Engineer: How does a small protein grip an exposed sheet where greasy side chains lie among amides and charges? Our target is a bacterial thioesterase domain-containing protein: MSPLDMLKKINAMAEFNNWCGIEVTVAEPGFVEIQMPWRPEVGQYSGFLHAGLIGTLIDTACGFAAGTVAGPNLLAANFSVNCLRPAVGQKFIARARVVKPGKAQVFTSCDLFAVDAEGEKLVANGQTLLTVVQAA

The starting minibinder has 79 residues: GRGKTFIFTGIDPDATVLSQNVFFDPDDGEKVAMVSLLYPDDDDLRVRTYLAEADEDSDPDGDTITFTLKDEEVDDDDR

Structure prediction before any mutation:
Amino acid sequence: MSPLDMLKKINAMAEFNNWCGIEVTVAEPGFVEIQMPWRPEVGQYSGFLHAGLIGTLIDTACGFAAGTVAGPNLLAANFSVNCLRPAVGQKFIARARVVKPGKAQVFTSCDLFAVDAEGEKLVANGQTLLTVVQAA
Amino acid sequence: GRGKTFIFTGIDPDATVLSQNVFFDPDDGEKVAMVSLLYPDDDDLRVRTYLAEADEDSDPDGDTITFTLKDEEVDDDDR
Repeated sequence: MSPLDMLKKINAMAEFNNWCGIEVTVAEPGFVEIQMPWRPEVGQYSGFLHAGLIGTLIDTACGFAAGTVAGPNLLAANFSVNCLRPAVGQKFIARARVVKPGKAQVFTSCDLFAVDAEGEKLVANGQTLLTVVQAA
Repeated sequence: GRGKTFIFTGIDPDATVLSQNVFFDPDDGEKVAMVSLLYPDDDDLRVRTYLAEADEDSDPDGDTITFTLKDEEVDDDDR
């Protein structure tokens, strides 16, 4: 089973990801791309993507990217978000990569883009530190 | 002792520092820094994220720990 097929199945198991409309579009060792369509339910009062959903996209993409090199037993220990532009678009694309793999920790980074008729614009960036946990 | 001072060198003077975070990495037994720099470009933005280990001449038990950013550490996508 390809990494992409595996992550699509894992993603489909999460009710929240399904509610968001998150789709995994690229999965390679250390790199994952996900997308989510805009709809009013994910917006804040001004019609921008809610900052919580920005965090969701970054955390989800980073966790999937870390999973491609460190396996499934990961928990996010810290994630951060830099909001760079109002997140306005018809869909959003998160591209995450492993910055440093490890046996105990995985360091990841993610760029979030908003997409409209004019193309992609970088709207946020973030990082997630994941801890490798023992399967219980 | 007193609190530690973290010094970051090699930061591009044309960039804005978005974040500077220092973590302990048990895989290496060292402190590592993640630094994100914002480069404005007309109507576009670019973020470069660096991971740096403490410089070899830093005393890990001293009051000051230095991290040097290098162009080759994070942002080039050579998959």

Analyst: Every structure and outcome here is a prediction, with no experiment behind it. The swapped residues are the binder's, and the partners they touch are the target's. Each step is compared with the incumbent, the best design so far.

Engineer: The start has no reliable pose to read contacts from. With proline in place of Glu53, is predicted binding tighter?

Analyst: Yes, tighter, and this becomes the incumbent. Pro53 makes no lasting target contact, so contacts don't explain the gain.

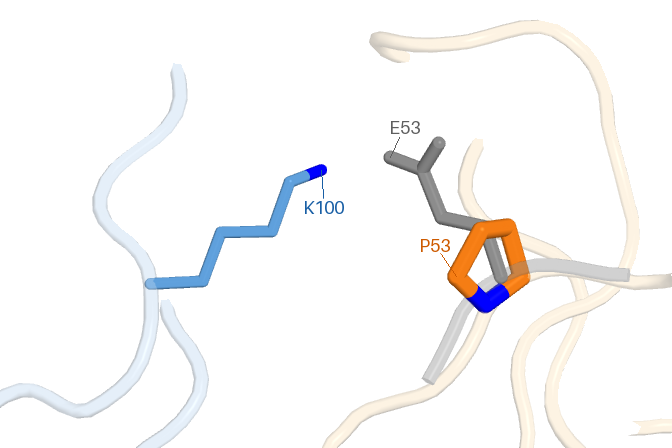
Proline in place of Glu53 near target Lys100, with the old side chain gray, the new orange and the target blue. Each close-up shows one of several predicted models, with close polar atoms joined by dashes; only those that persist from model to model count as bonds in the text.

Engineer: Phe23 rests on target Phe107 and Leu129, Asp27 hydrogen-bonds to the backbone from Lys103 to Gln105, and Asp75 pairs with Arg97. Would leucine, threonine and leucine in their respective places hold more firmly?

Analyst: No, far less firmly in the model. No credible pose remains, and the blame can't be divided.

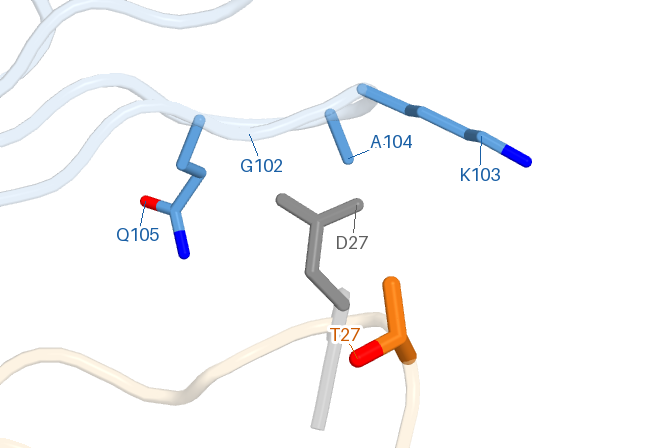
Threonine in place of Asp27, laid onto the earlier pose beside target Gly102 to Gln105.

Engineer: Take asparagine in place of Phe23 and tyrosine in place of Phe24, whose backbone bonds to target Gln105. Better, worse or the same?

Analyst: Worse, as predicted binding goes. Asn23 keeps Leu129 but loses Phe107, though either swap could be responsible.

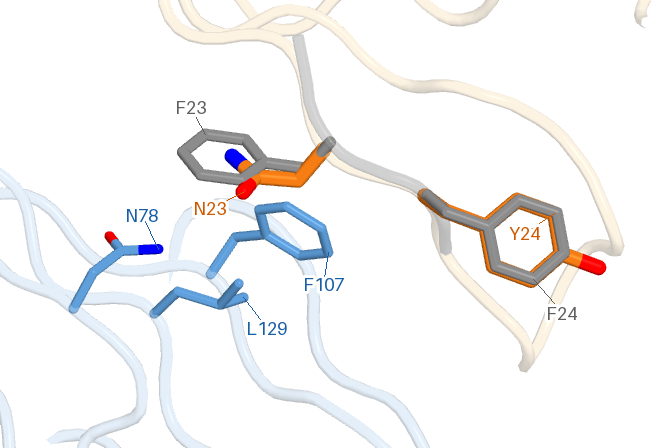
Asparagine and tyrosine in place of Phe23 and Phe24, with target Asn78, Phe107 and Leu129.

Engineer: Does tyrosine in place of Phe24 alone make a weaker or stronger partner?

Analyst: Weaker, the prediction says. The backbone bond to Gln105 survives, leaving the hydroxyl's cost unexplained.

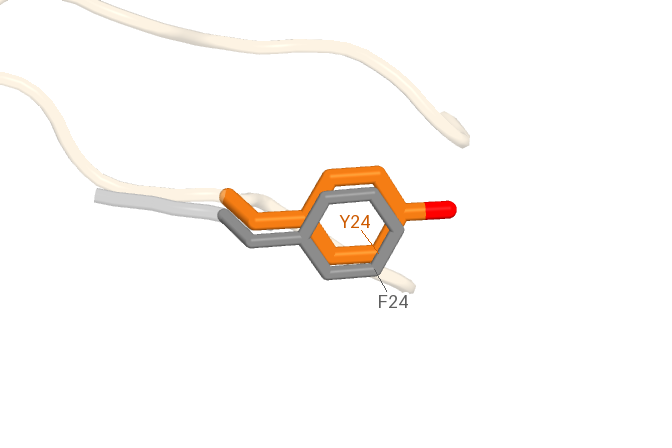
Tyrosine in place of Phe24.

Engineer: Now valine in place of both Pro26 and Asp75, and alanine in place of Asp78. Pro26 touches target Ala104 and Gln105, Asp75 pairs with Arg97, and Asp78 has no steady partner. Is modelled binding tighter?

Analyst: Yes, and all three carry forward. The pose shifts: Val26 makes a backbone hydrogen bond to Gln105, Val75 meets Val99, and Ala78 meets Asn125. Unlike proline, valine has a backbone NH to donate, which may help, but no swap is isolated.

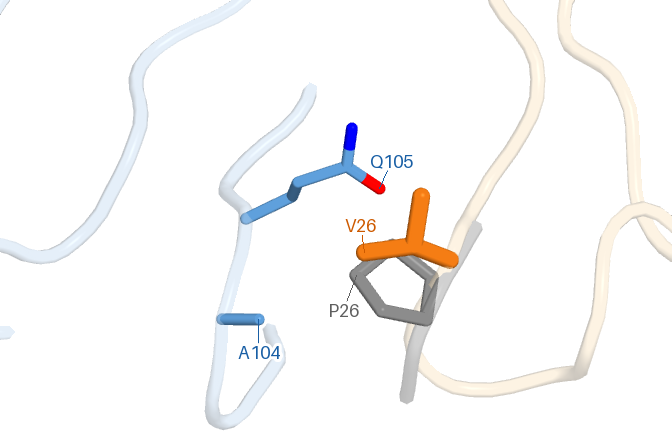
Valine in place of Pro26, with target Ala104 and Gln105.

Engineer: Asp25 lies against target Phe107 and forms a salt bridge with Lys100, while Arg79 grazes Arg85 and Leu122. Would methionine in place of Phe24, leucine in place of Asp25 and glutamate in place of Arg79 hold more firmly?

Analyst: No, the predicted hold is far weaker, with no dependable pose. Losing the salt bridge may contribute.

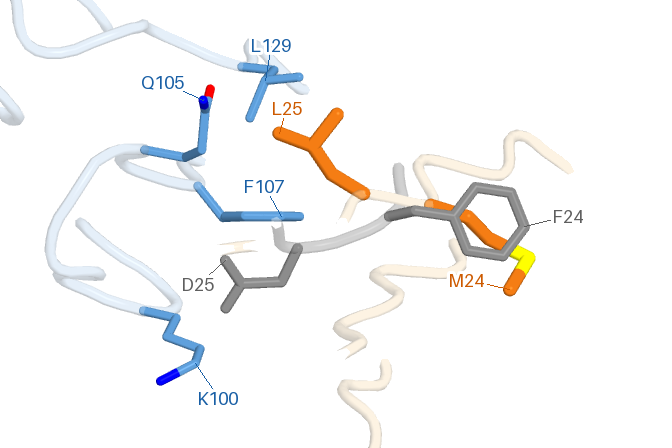
Methionine and leucine in place of Phe24 and Asp25, with target Lys100, Gln105 and Phe107.

Engineer: Asp76 hydrogen-bonds to target Ser109 and Asn125, but sits near the similarly charged Asp111. How does threonine in its place compare?

Analyst: Far worse in the model. Thr76 only brushes Arg97, Val99 and Ser109, suggesting that the lost bonds outweigh any relief from repulsion.

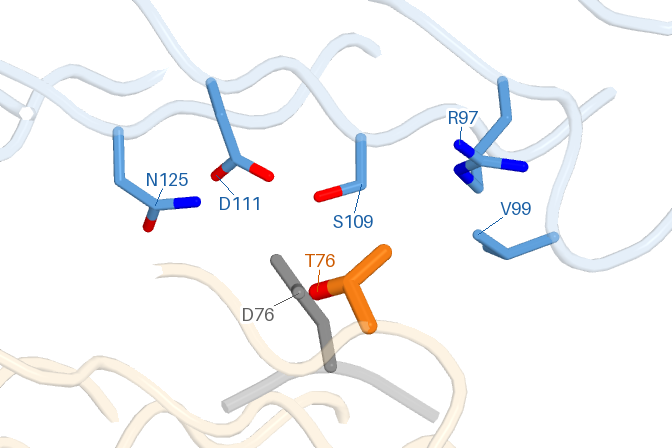
Threonine in place of Asp76, with target Ser109, Asp111 and Asn125.

Engineer: Consider threonine in place of Val26, lysine in place of Glu30 and glutamate in place of Pro53. Only Val26 has a steady partner, target Gln105. Weaker or stronger?

Analyst: Weaker, by prediction. Glu53 pairs with Lys100 and Lys30 stays unengaged. Thr26 meets Phe107 but loses the Gln105 bond, a possible cause.

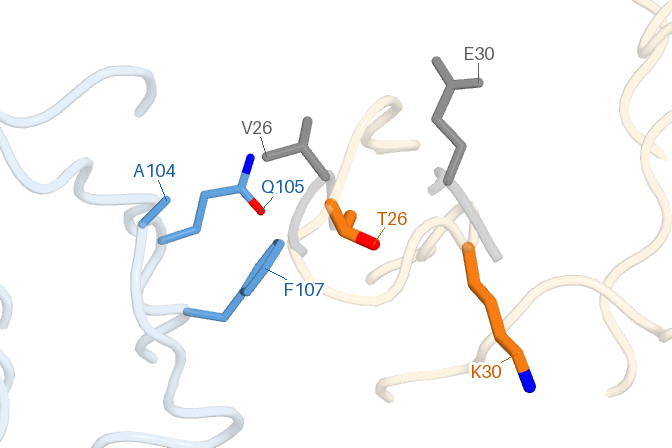
Threonine and lysine in place of Val26 and Glu30, with target Ala104, Gln105 and Phe107.

Engineer: Does serine in place of Asp76, the partner of target Ser109 and Asn125, tighten binding?

Analyst: No, computed binding is far weaker. The pose shifts and Ser76 merely skims Phe113. A short hydroxyl apparently cannot substitute for the carboxylate.

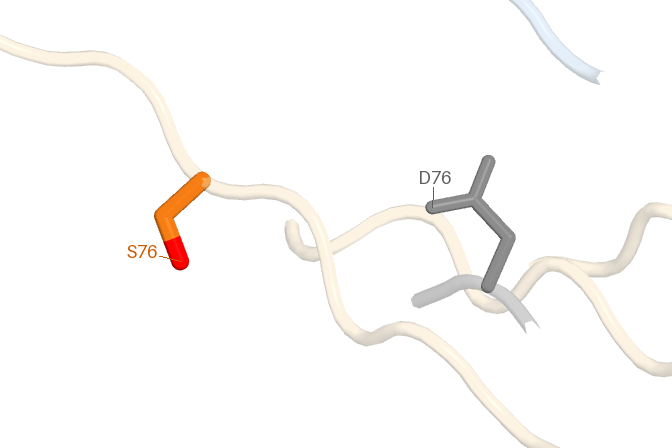
Serine in place of Asp76, with the old binder laid onto the new pose.

Engineer: Phe23 now touches target Asn78, Phe107 and Gln127 through Leu129. Val47 meets Asn82 and Asn125, and Thr49 grazes Gln127. Would serine, glutamine and serine in their respective places grip more firmly?

Analyst: No, far less firmly in the prediction, which finds no convincing pose. Stripping away nonpolar surface is a plausible reason.

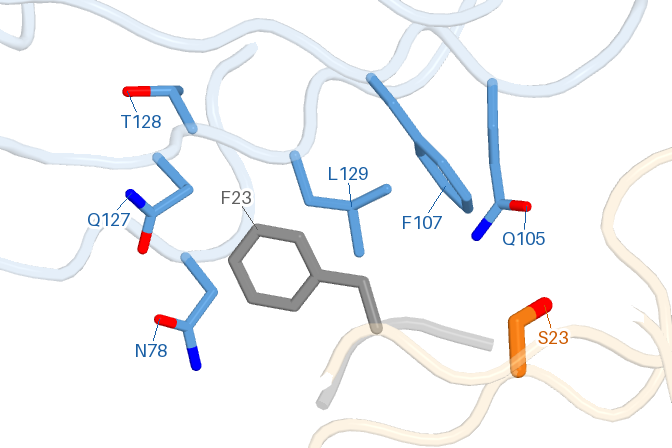
Serine in place of Phe23, laid onto the earlier pose beside target Phe107 and Leu129.

Engineer: Leu45 leans on target Leu84. Is valine in its place better, worse or the same?

Analyst: Far worse, as modelled, and the pose becomes uncertain. Valine is also greasy but shorter, so reach probably matters.

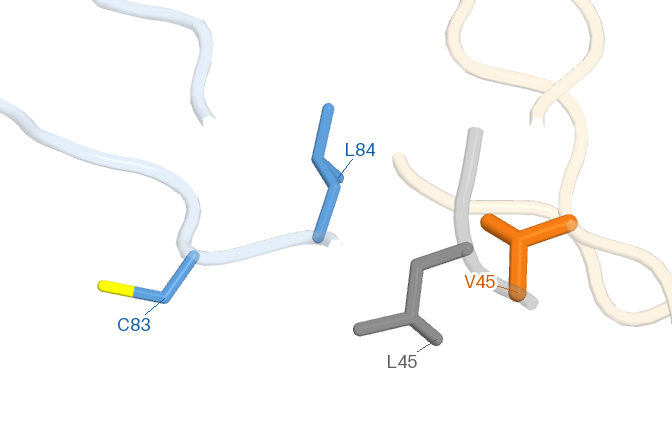
Valine in place of Leu45, with target Cys83 and Leu84.

Engineer: Next come aspartate in place of Pro40, threonine in place of Asp76 and valine in place of Ala78. Pro40 has no steady partner, while the others share target Asn125. Weaker or stronger?

Analyst: Much weaker, the model suggests. Asp40 stays unengaged, Thr76 touches Arg97 and Val78 touches Asp111. The threonine, costly alone, could account for it.

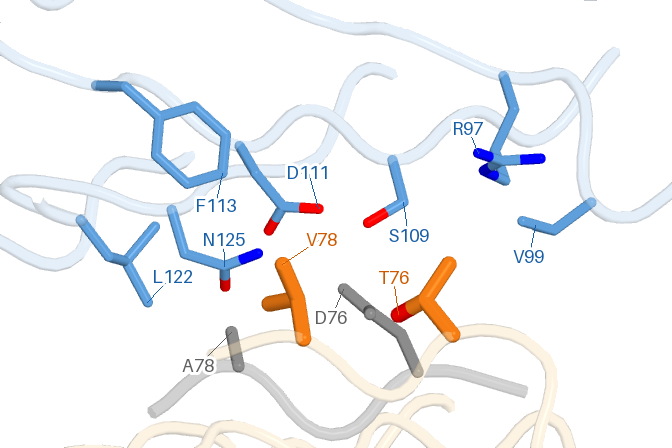
Threonine and valine in place of Asp76 and Ala78, with target Arg97, Asp111 and Asn125.

Engineer: With asparagine in place of Phe23 and glutamate in place of Val32, which touches target Lys100, is binding tighter?

Analyst: No, it is predicted to weaken. Glu32 gains a salt bridge to Lys100, and Asn23 still touches Phe107 and Leu129. The charge pair may not repay the missing ring.

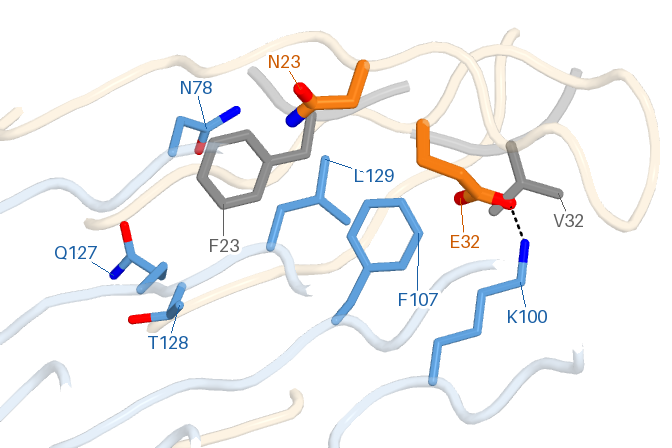
Asparagine and glutamate in place of Phe23 and Val32, with target Lys100, Phe107 and Leu129.

Engineer: Leu51 sits against target Val99, Lys100 and Phe107. Would glutamate there, with valine in place of Phe23 and tryptophan in place of Asp25, hold more firmly?

Analyst: No, the computed hold is far weaker, without a trustworthy pose. A ring, a salt bridge and a greasy side chain all go, and any could matter.

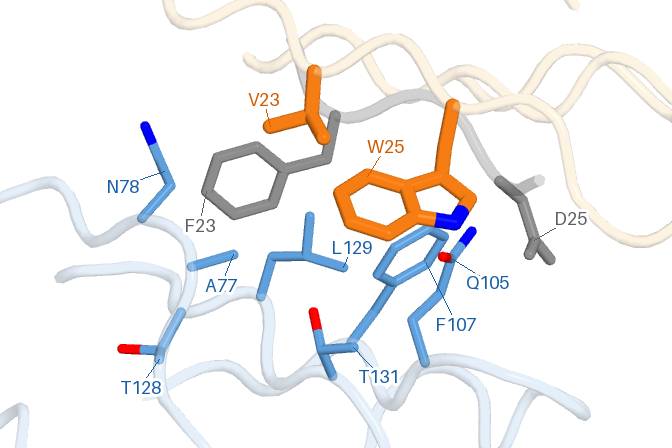
Valine and tryptophan in place of Phe23 and Asp25, with target Asn78, Phe107 and Leu129.

Engineer: How does alanine in place of Phe23 fare alongside valine in place of Leu45, target Leu84's neighbour?

Analyst: Far worse in the prediction, with no settled pose. Val45 does that alone, so alanine's share is unknown.

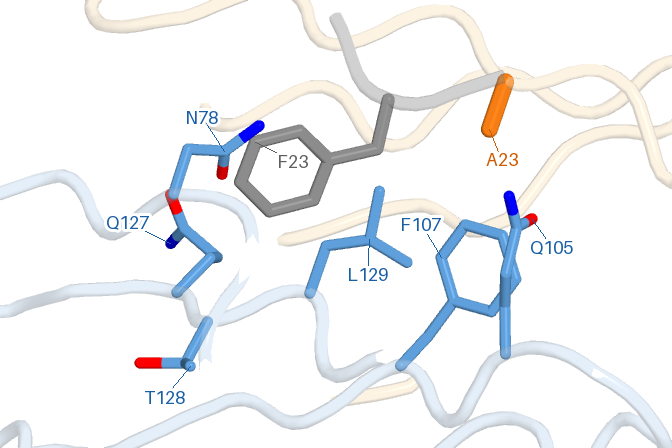
Alanine in place of Phe23, with target Asn78, Phe107 and Leu129.

Engineer: Asp28 forms a salt bridge with target Lys100. Does arginine in its place, plus tyrosine in place of Phe24, make a weaker or stronger partner?

Analyst: Weaker, it appears from the model. Tyr24 keeps its backbone bond, while Arg28 puts positive charge beside Lys100. Repulsion is plausible, but the tyrosine also costs on its own.

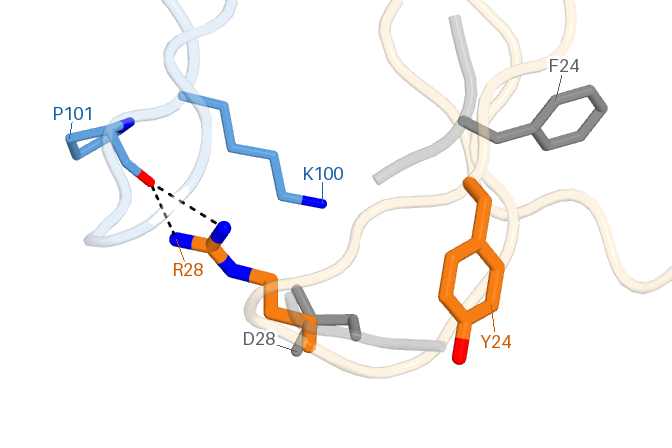
Arginine and tyrosine in place of Asp28 and Phe24, with target Lys100 and Pro101.

Engineer: Ser36 hydrogen-bonds to target Gln127. Does histidine in its place bind more tightly?

Analyst: No, predicted binding is far weaker. His36 bonds to Asn125 instead, and its bulky ring may fit poorly between those amides.

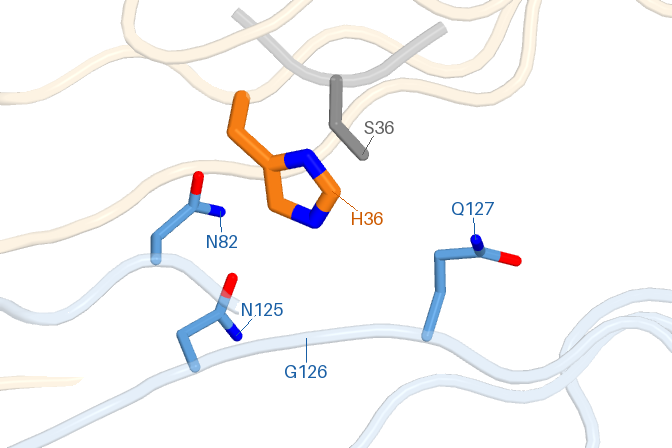
Histidine in place of Ser36, with target Asn82, Asn125 and Gln127.

Engineer: Asp27 nestles against the target loop from Gly102 to Ala104, and Ala33 has no steady partner. Would glutamate and leucine in their respective places, plus methionine in place of Phe24, hold more firmly?

Analyst: No, far less firmly, as computed. Met24 keeps its backbone bond and Leu33 stays unengaged. Glu27 holds the loop but loses the bond to Gln105's backbone, perhaps through its extra length.

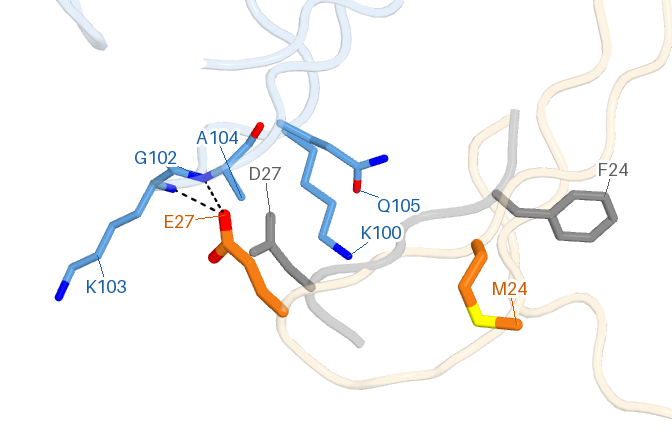
Glutamate and methionine in place of Asp27 and Phe24, with target Gly102 to Gln105.

Engineer: Take tryptophan in place of Lys31, which has no steady partner, and asparagine in place of Ser36, which bonds to target Gln127. Better, worse or the same?

Analyst: Far better in the prediction, and both carry forward. Asn36 bonds to both Asn125 and Gln127, plausibly because its amide can donate and accept at separate atoms. Trp31 makes no lasting contact, but neither swap appears alone, so the credit stays open.

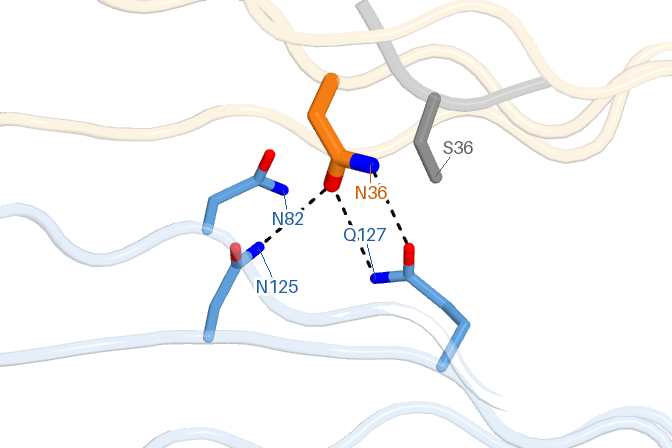
Asparagine in place of Ser36, with target Asn82, Asn125 and Gln127.

Engineer: Which design ranks highest overall?

Analyst: That one, with a confident pose and predicted binding far better than the start's. It carries Val26, Trp31, Asn36, Pro53, Val75 and Ala78: GRGKTFIFTGIDPDATVLSQNVFFDVDDGEWVAMVNLLYPDDDDLRVRTYLAPADEDSDPDGDTITFTLKDEEVVDDAR

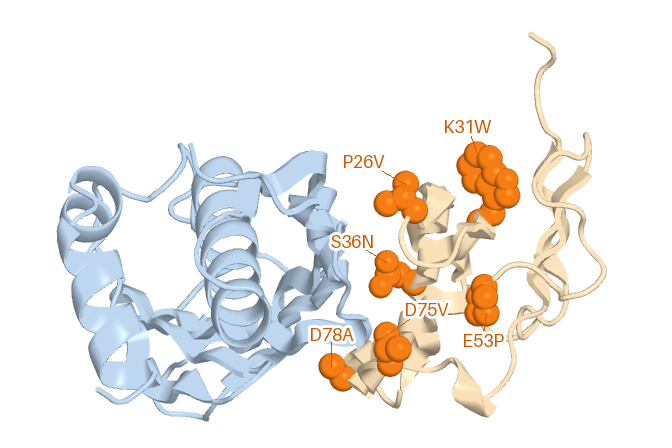
The final complex, target pale blue and binder pale orange, with side chains that differ from the start as orange spheres.

Engineer: So what does this target want from a binder?

Analyst: The predictions favor nonpolar side chains over its greasy patches: binder Phe23 on target Phe107 and Leu129, Leu45 on Leu84, and probably Leu51 on Phe107 and Val75 on Val99.

They also favor closely matched polar groups. The backbones of binder Phe24 and Val26 bond to target Gln105, Asp27 holds the adjoining loop, Asp25 and Asp28 pair with Lys100, and Asn36 spans Asn125 and Gln127. Binder Asp76 is preferred to serine or threonine, although its hydrogen bonds are absent from the final model.

In the binder, they argue against shortening Leu45, tyrosine at 24 and histidine at 36. Less certainly, since other swaps come along, they also argue against removing the Phe23 ring or the acids facing target Lys100.